# Variants of a minibinder against PH0828

The target was the putative gamma-glutamylcyclotransferase PH0828, from Archaea.

Target sequence: MSYKEKSVRIAVYGTLRKGKPLHWYLKGAKFLGEDWIEGYQLYFEYLPYAVKGKGKLKVEVYEVDKETFERINEIEIGTGYRLVEVSTKFGKAFLWEWGSKPRGKRIKSGDFDEIR

Starting binder sequence: NNPVGDPELVEAIKKEIELGKESLKELKEMLDEEKSKRIRNAIKRHIRFFEDALKEMEKELEEALQQ

The predicted pose of the binder on its target:
Amino acid sequence: MSYKEKSVRIAVYGTLRKGKPLHWYLKGAKFLGEDWIEGYQLYFEYLPYAVKGKGKLKVEVYEVDKETFERINEIEIGTGYRLVEVSTKFGKAFLWEWGSKPRGKRIKSGDFDEIR
Amino acid sequence: NNPVGDPELVEAIKKEIELGKESLKELKEMLDEEKSKRIRNAIKRHIRFFEDALKEMEKELEEALQQ
């Protein structure tokens, strides 16, 4: 009998993505792949903001241990993001969306890599 | 004078540090431009977390160079 509750799937679109400032926190995580999810628009002003709306969002999907998930959650919640669950082609995953009015310029493609 | 130990590990750590320093510099530039106190504090929190991570990576590099 195997028990899998210690693994958490997350979808990241901004500073945690490969090649971005906080990606180091995903050291040791299992990369599942890339996806485009519907129902989000991406904005940027100093930080990336994914807000609900008509559009698509480029994400990278990882499986992380519980300790890694909790560290990321503390950072994101303290910044003003909120934790939600989204559907990806790899299954459901947690994502940190922006829960307030977006700031800055919309990145129409939904891909943070275009500007960072 | 030349690094000892696993050259591939050393080079990988150096690349992670370089990428992290570049990104940290960008966050500090963003902080200098941001006027909202709430957003400034959020950026400062990110900077502190990343500075701590860089410090650990630099320790890993020093250890890798001494093996």

All structures and outcomes below were computed from models of the binding interface, and none was measured.

Design 1. M57→D, in the binder's second helix, was expected to hurt binding. It exchanged a hydrophobic side chain for a short acidic one, but neither this design nor the start could be placed reliably on the target, so contacts offered no explanation. The start remained the current lead.

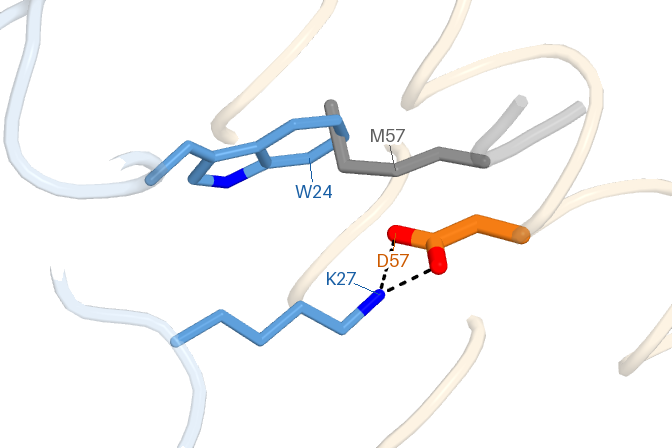
M57→D beside target W24 and K27, with the old side chain in gray, the new one in orange and target residues in blue. The close-ups each come from a single predicted structure, whose polar contacts are dashed; a bond that most other predictions lack is treated as absent in the text.

Design 2. L19→E, in the first helix, gave a design predicted to bind far better. The binder now took up a well-defined position, with E19 just grazing target W24. So light a contact hardly explained the gain, though glutamate may have suited a partly exposed site better than leucine. This became the current lead.

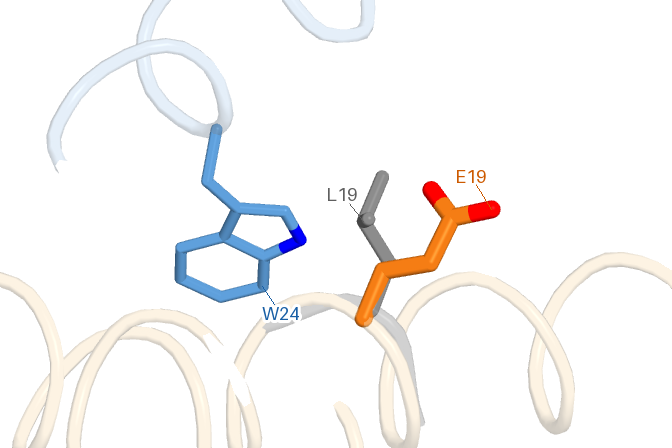
L19→E near target W24, with the old binder laid onto the new pose.

Design 3. F49→M, in the second helix, was expected to hurt badly. The phenylalanine had rested against target Y25 and R71, and with methionine no dependable complex emerged. A flexible chain may have been a poor substitute for the rigid ring.

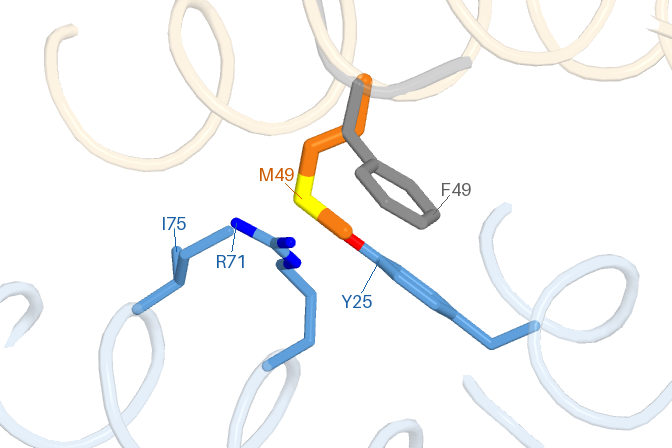
F49→M near target Y25, R71 and I75, with the variant laid onto the earlier pose.

Design 4. With F50→Y, one residue along, the binder was predicted to bind far worse. F50 had nestled against target L22, W24 and Y25, whereas the tyrosine version had no clear placement. The added hydroxyl was probably costly to bury in this hydrophobic patch.

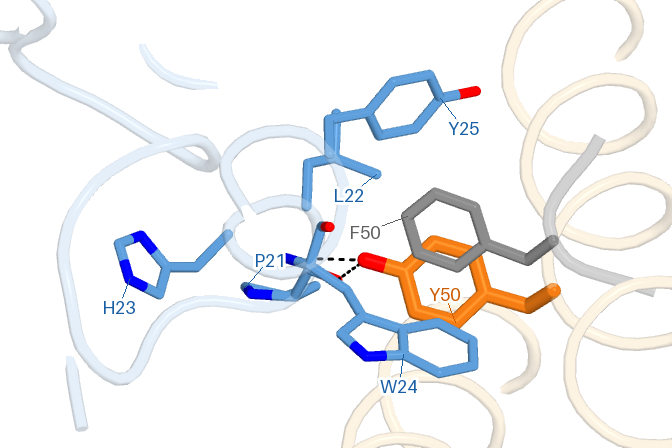
F50→Y with the target stretch from P21 to Y25.

Design 5. H46→D, also in the second helix, was expected to hurt severely. The histidine had touched target L22, Y25 and I75 and made a hydrogen bond to Y25. Aspartate left the binding mode uncertain, plausibly because it was too short for that bond and brought a charge among nonpolar groups.

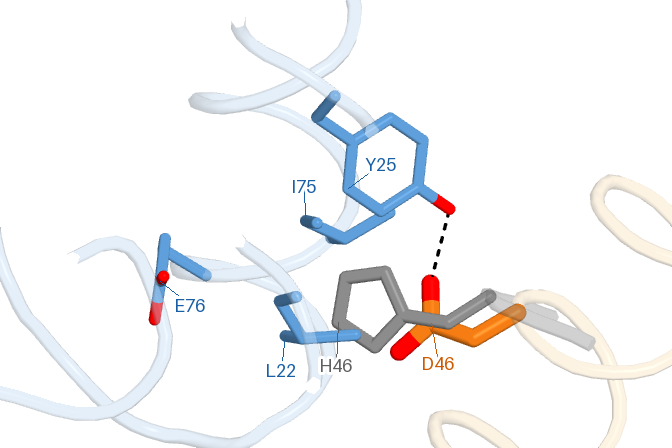
H46→D among target L22, Y25, I75 and E76.

Design 6. The S23→Q design, altered in the first helix, was predicted to bind much worse. Serine had only brushed target P21 and W24. Glutamine formed a hydrogen bond to the backbone of target Y46, but with the binder sitting differently, which suggested that the longer side chain did not fit the earlier arrangement.

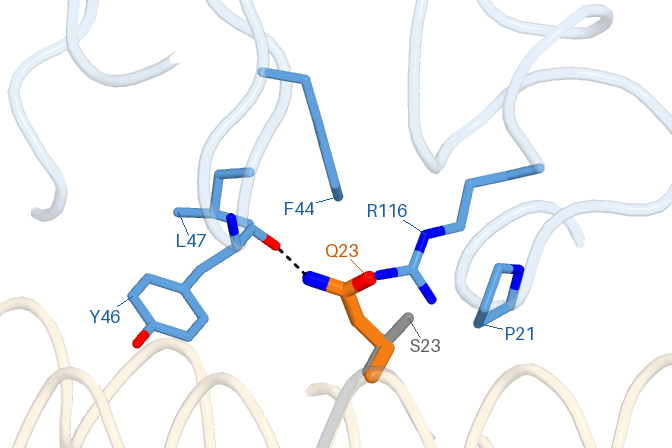
S23→Q with target P21, F44, Y46, L47 and R116, the old binder laid onto the new pose.

Design 7. F49→I was expected to hurt greatly. Without the ring that had met target Y25 and R71, the binder found no convincing position. As with methionine, hydrophobic character alone seemed insufficient in this background.

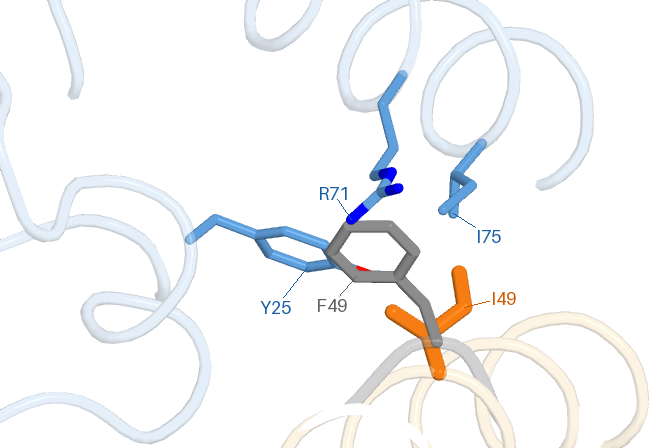
F49→I beside target Y25, R71 and I75.

Design 8. F49→I/F50→I produced a design predicted to bind far worse. Between them, the two rings had covered target L22, W24, Y25 and R71, and the smaller, branched replacements gave no trustworthy complex. F49→I had done such damage alone, so the share of F50→I could not be judged.

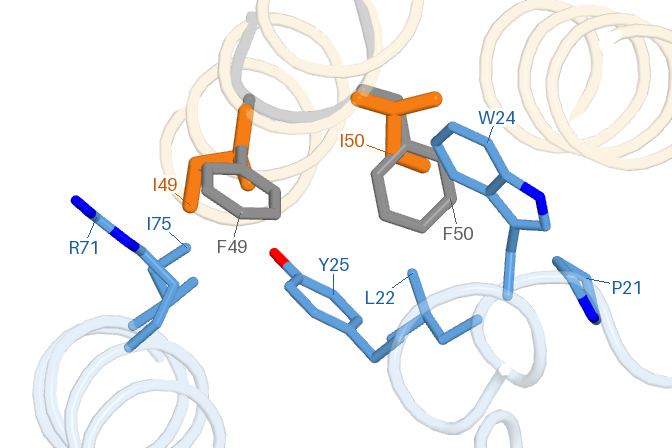
F49→I/F50→I near target P21, L22, W24, Y25, R71 and I75, with the variant laid onto the earlier pose.

Design 9. E34→Q, in the loop between the helices, was expected to help. Glutamate had skimmed target E45 and Y46, while glutamine settled against Y46. Removing a negative charge near the target's E45 may have allowed the closer approach. Elsewhere, binder R45 gained a salt bridge to target E74, and target K27 traded its contact with binder E16 for one with binder M57. The current lead now carried L19→E/E34→Q.

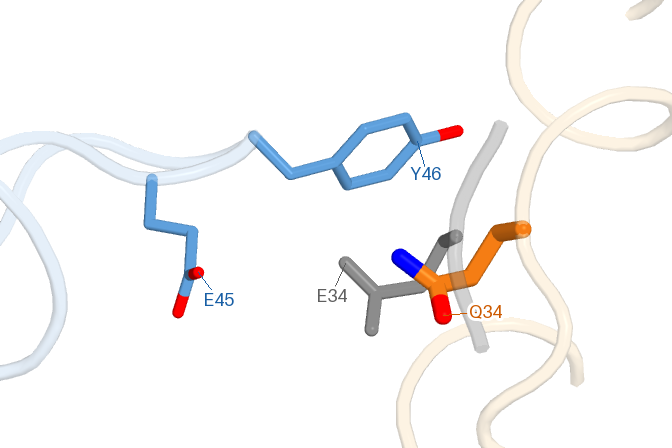
E34→Q next to target E45 and Y46.

Design 10. A53→M, in the second helix, left predicted binding about the same. Both side chains lay against target W24, so the extra length found no new partner. Binder E16 regained target K27, while binder R38 lost touch with target G78. The mutation was not kept.

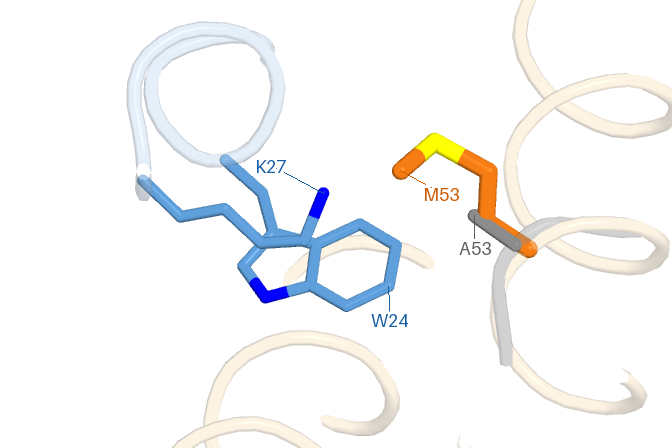
A53→M near target W24 and K27.

Design 11. H46→E/A53→N was expected to hurt sharply. Binder H46 had engaged target L22, Y25 and I75, and binder A53 had met target W24, but the new design could not be positioned with confidence. The earlier aspartate result cast suspicion on an acid at position 46, although neither mutation was tested alone.

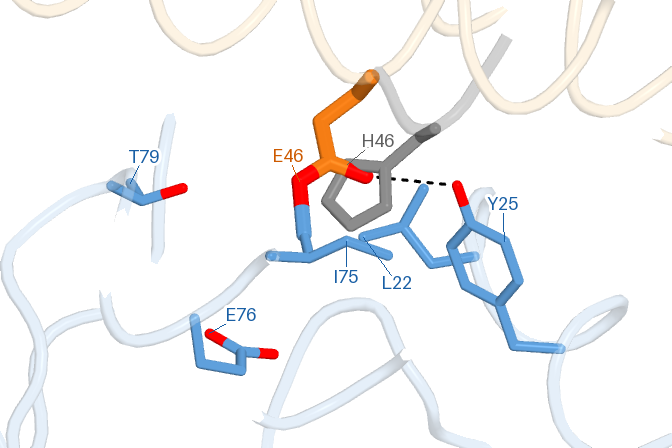
H46→E among target L22, Y25, I75, E76 and T79.

Design 12. F50→Y, this time alongside the current lead's Q34, gave a design predicted to bind far worse. The fit against target L22, W24 and Y25 again gave way to an uncertain placement. The altered loop evidently did not make the hydroxyl tolerable.

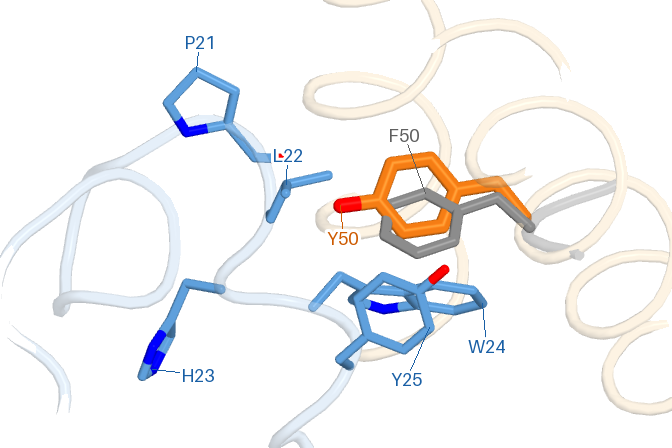
F50→Y with target P21 through Y25, the variant laid onto the earlier pose.

Design 13. M57→D, now made on the current lead, was expected to make little difference. Methionine had leaned on target W24 and K27, which the shorter aspartate scarcely reached. Binder E16 picked up both residues, perhaps compensating, while binder R38 lost target G78. The current lead stood.

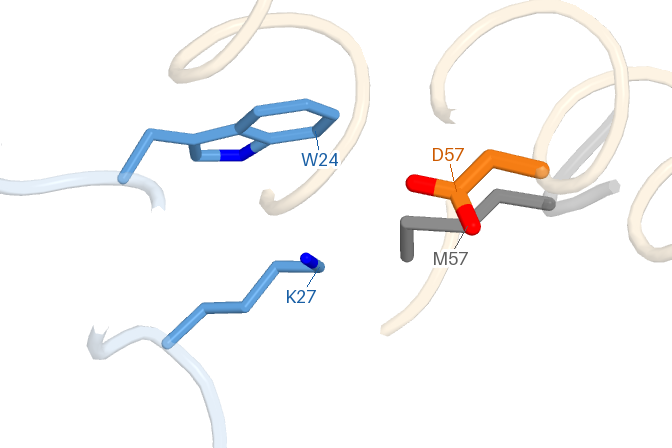
M57→D near target W24 and K27.

Design 14. With A53→M/M57→D, the binder was predicted to bind better. M53 reached beyond target W24 to Y25 and K27, and D57 exchanged the old methionine's packing for a salt bridge to target K27. Binder E16 also formed a salt bridge with that lysine and met target W24, although binder R38 lost target G78. Each mutation had been neutral alone, so the gain needed both. Possibly M53 supplied the hydrophobic cover given up at position 57 while the acids held the lysine. Both entered the current lead.

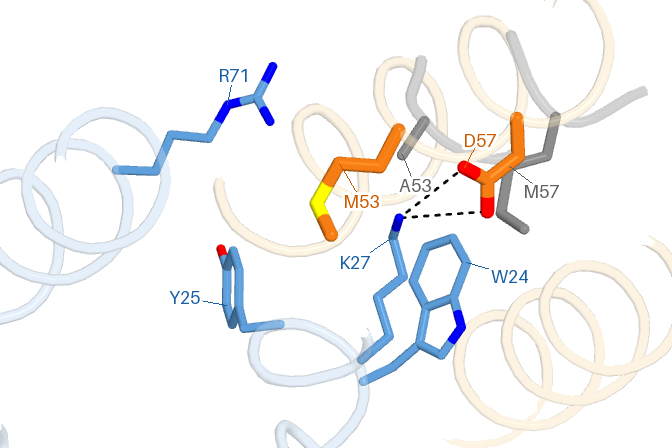
A53→M/M57→D with target W24, Y25, K27 and R71.

Design 15. F49→I, in this new background, was expected neither to help nor to hurt. Isoleucine kept the ring's contacts with target Y25 and I75 but lost target R71, which binder M53 took over. That backup may explain the contrast with design 7. Other contacts shifted too, including the loss of binder R38's hydrogen bond to the backbone of target T79. The current lead retained F49.

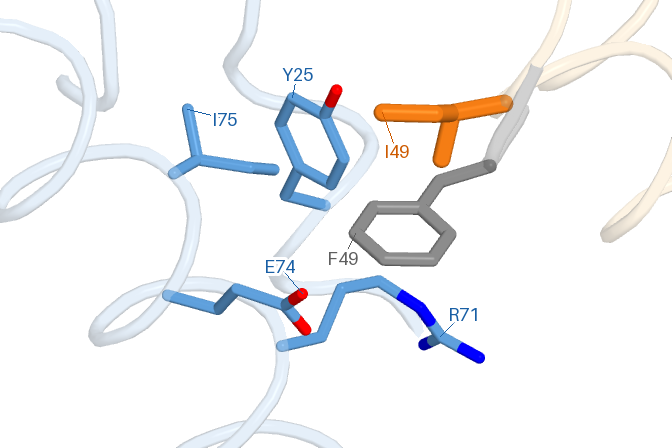
F49→I beside target Y25, R71, E74 and I75.

Design 16. The F50→L design was predicted to bind much worse and had no reliable placement. Leucine kept the hydrophobic character but lacked the flat ring that had lain against target L22, W24 and Y25. Together with the tyrosine results, this suggested a site selective for both shape and low polarity.

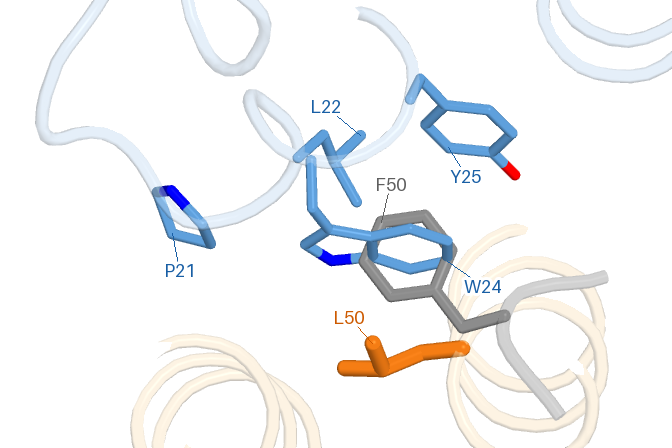
F50→L near target P21, L22, W24 and Y25.

Design 17. E26→M, in the first helix, was expected to hurt a great deal. Methionine preserved the contact with target P21 and added target K20, but binder F49 lost target I75 and binder M53 lost target Y25. Binder R38 also moved away from the like charge of target R103. Looser central packing may have outweighed these gains, though the contacts did not clearly explain so large a drop.

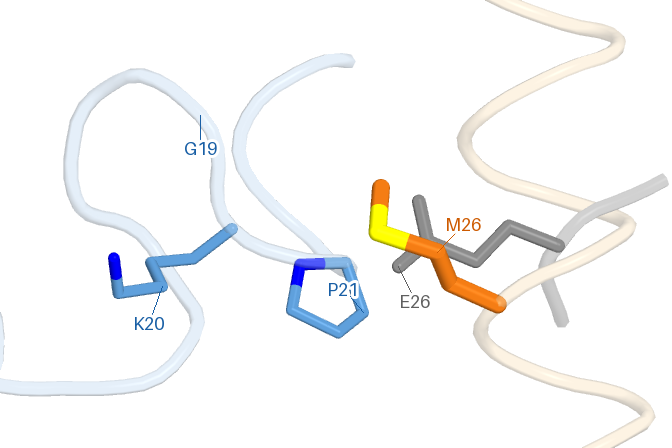
E26→M beside target G19, K20 and P21.

The best overall was design 14, which carried L19→E/E34→Q/A53→M/M57→D. It had a confidently modelled interface and was predicted to bind far better than the start.

Final binder sequence: NNPVGDPELVEAIKKEIEEGKESLKELKEMLDEQKSKRIRNAIKRHIRFFEDMLKEDEKELEEALQQ

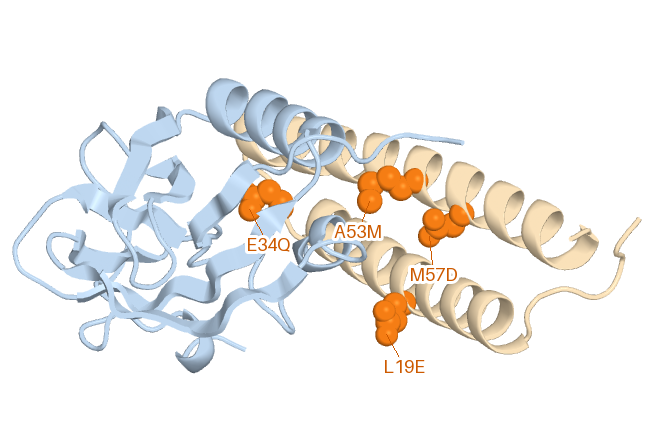
The final complex, with the target in pale blue, the binder in pale orange and side chains that differ from the start as orange spheres.

Against this target, the predictions favored a binder helix covering the target's L22, W24, Y25 and I75. Binder positions 46, 49 and 50 carried that interface. Position 46 did best with histidine, which both packed and hydrogen-bonded, and position 50 with phenylalanine. Position 49 was safest as phenylalanine, with isoleucine tolerated only in the design that already had Q34, M53 and D57.

Around that core, the models favored glutamate at binder position 19, neutral glutamine at 34, and methionine at 53 paired with aspartate at 57, which joined binder E16 in engaging target K27. They argued against acids at binder position 46, tyrosine or leucine at 50, methionine at 26 or 49, and glutamine in place of the small serine at 23.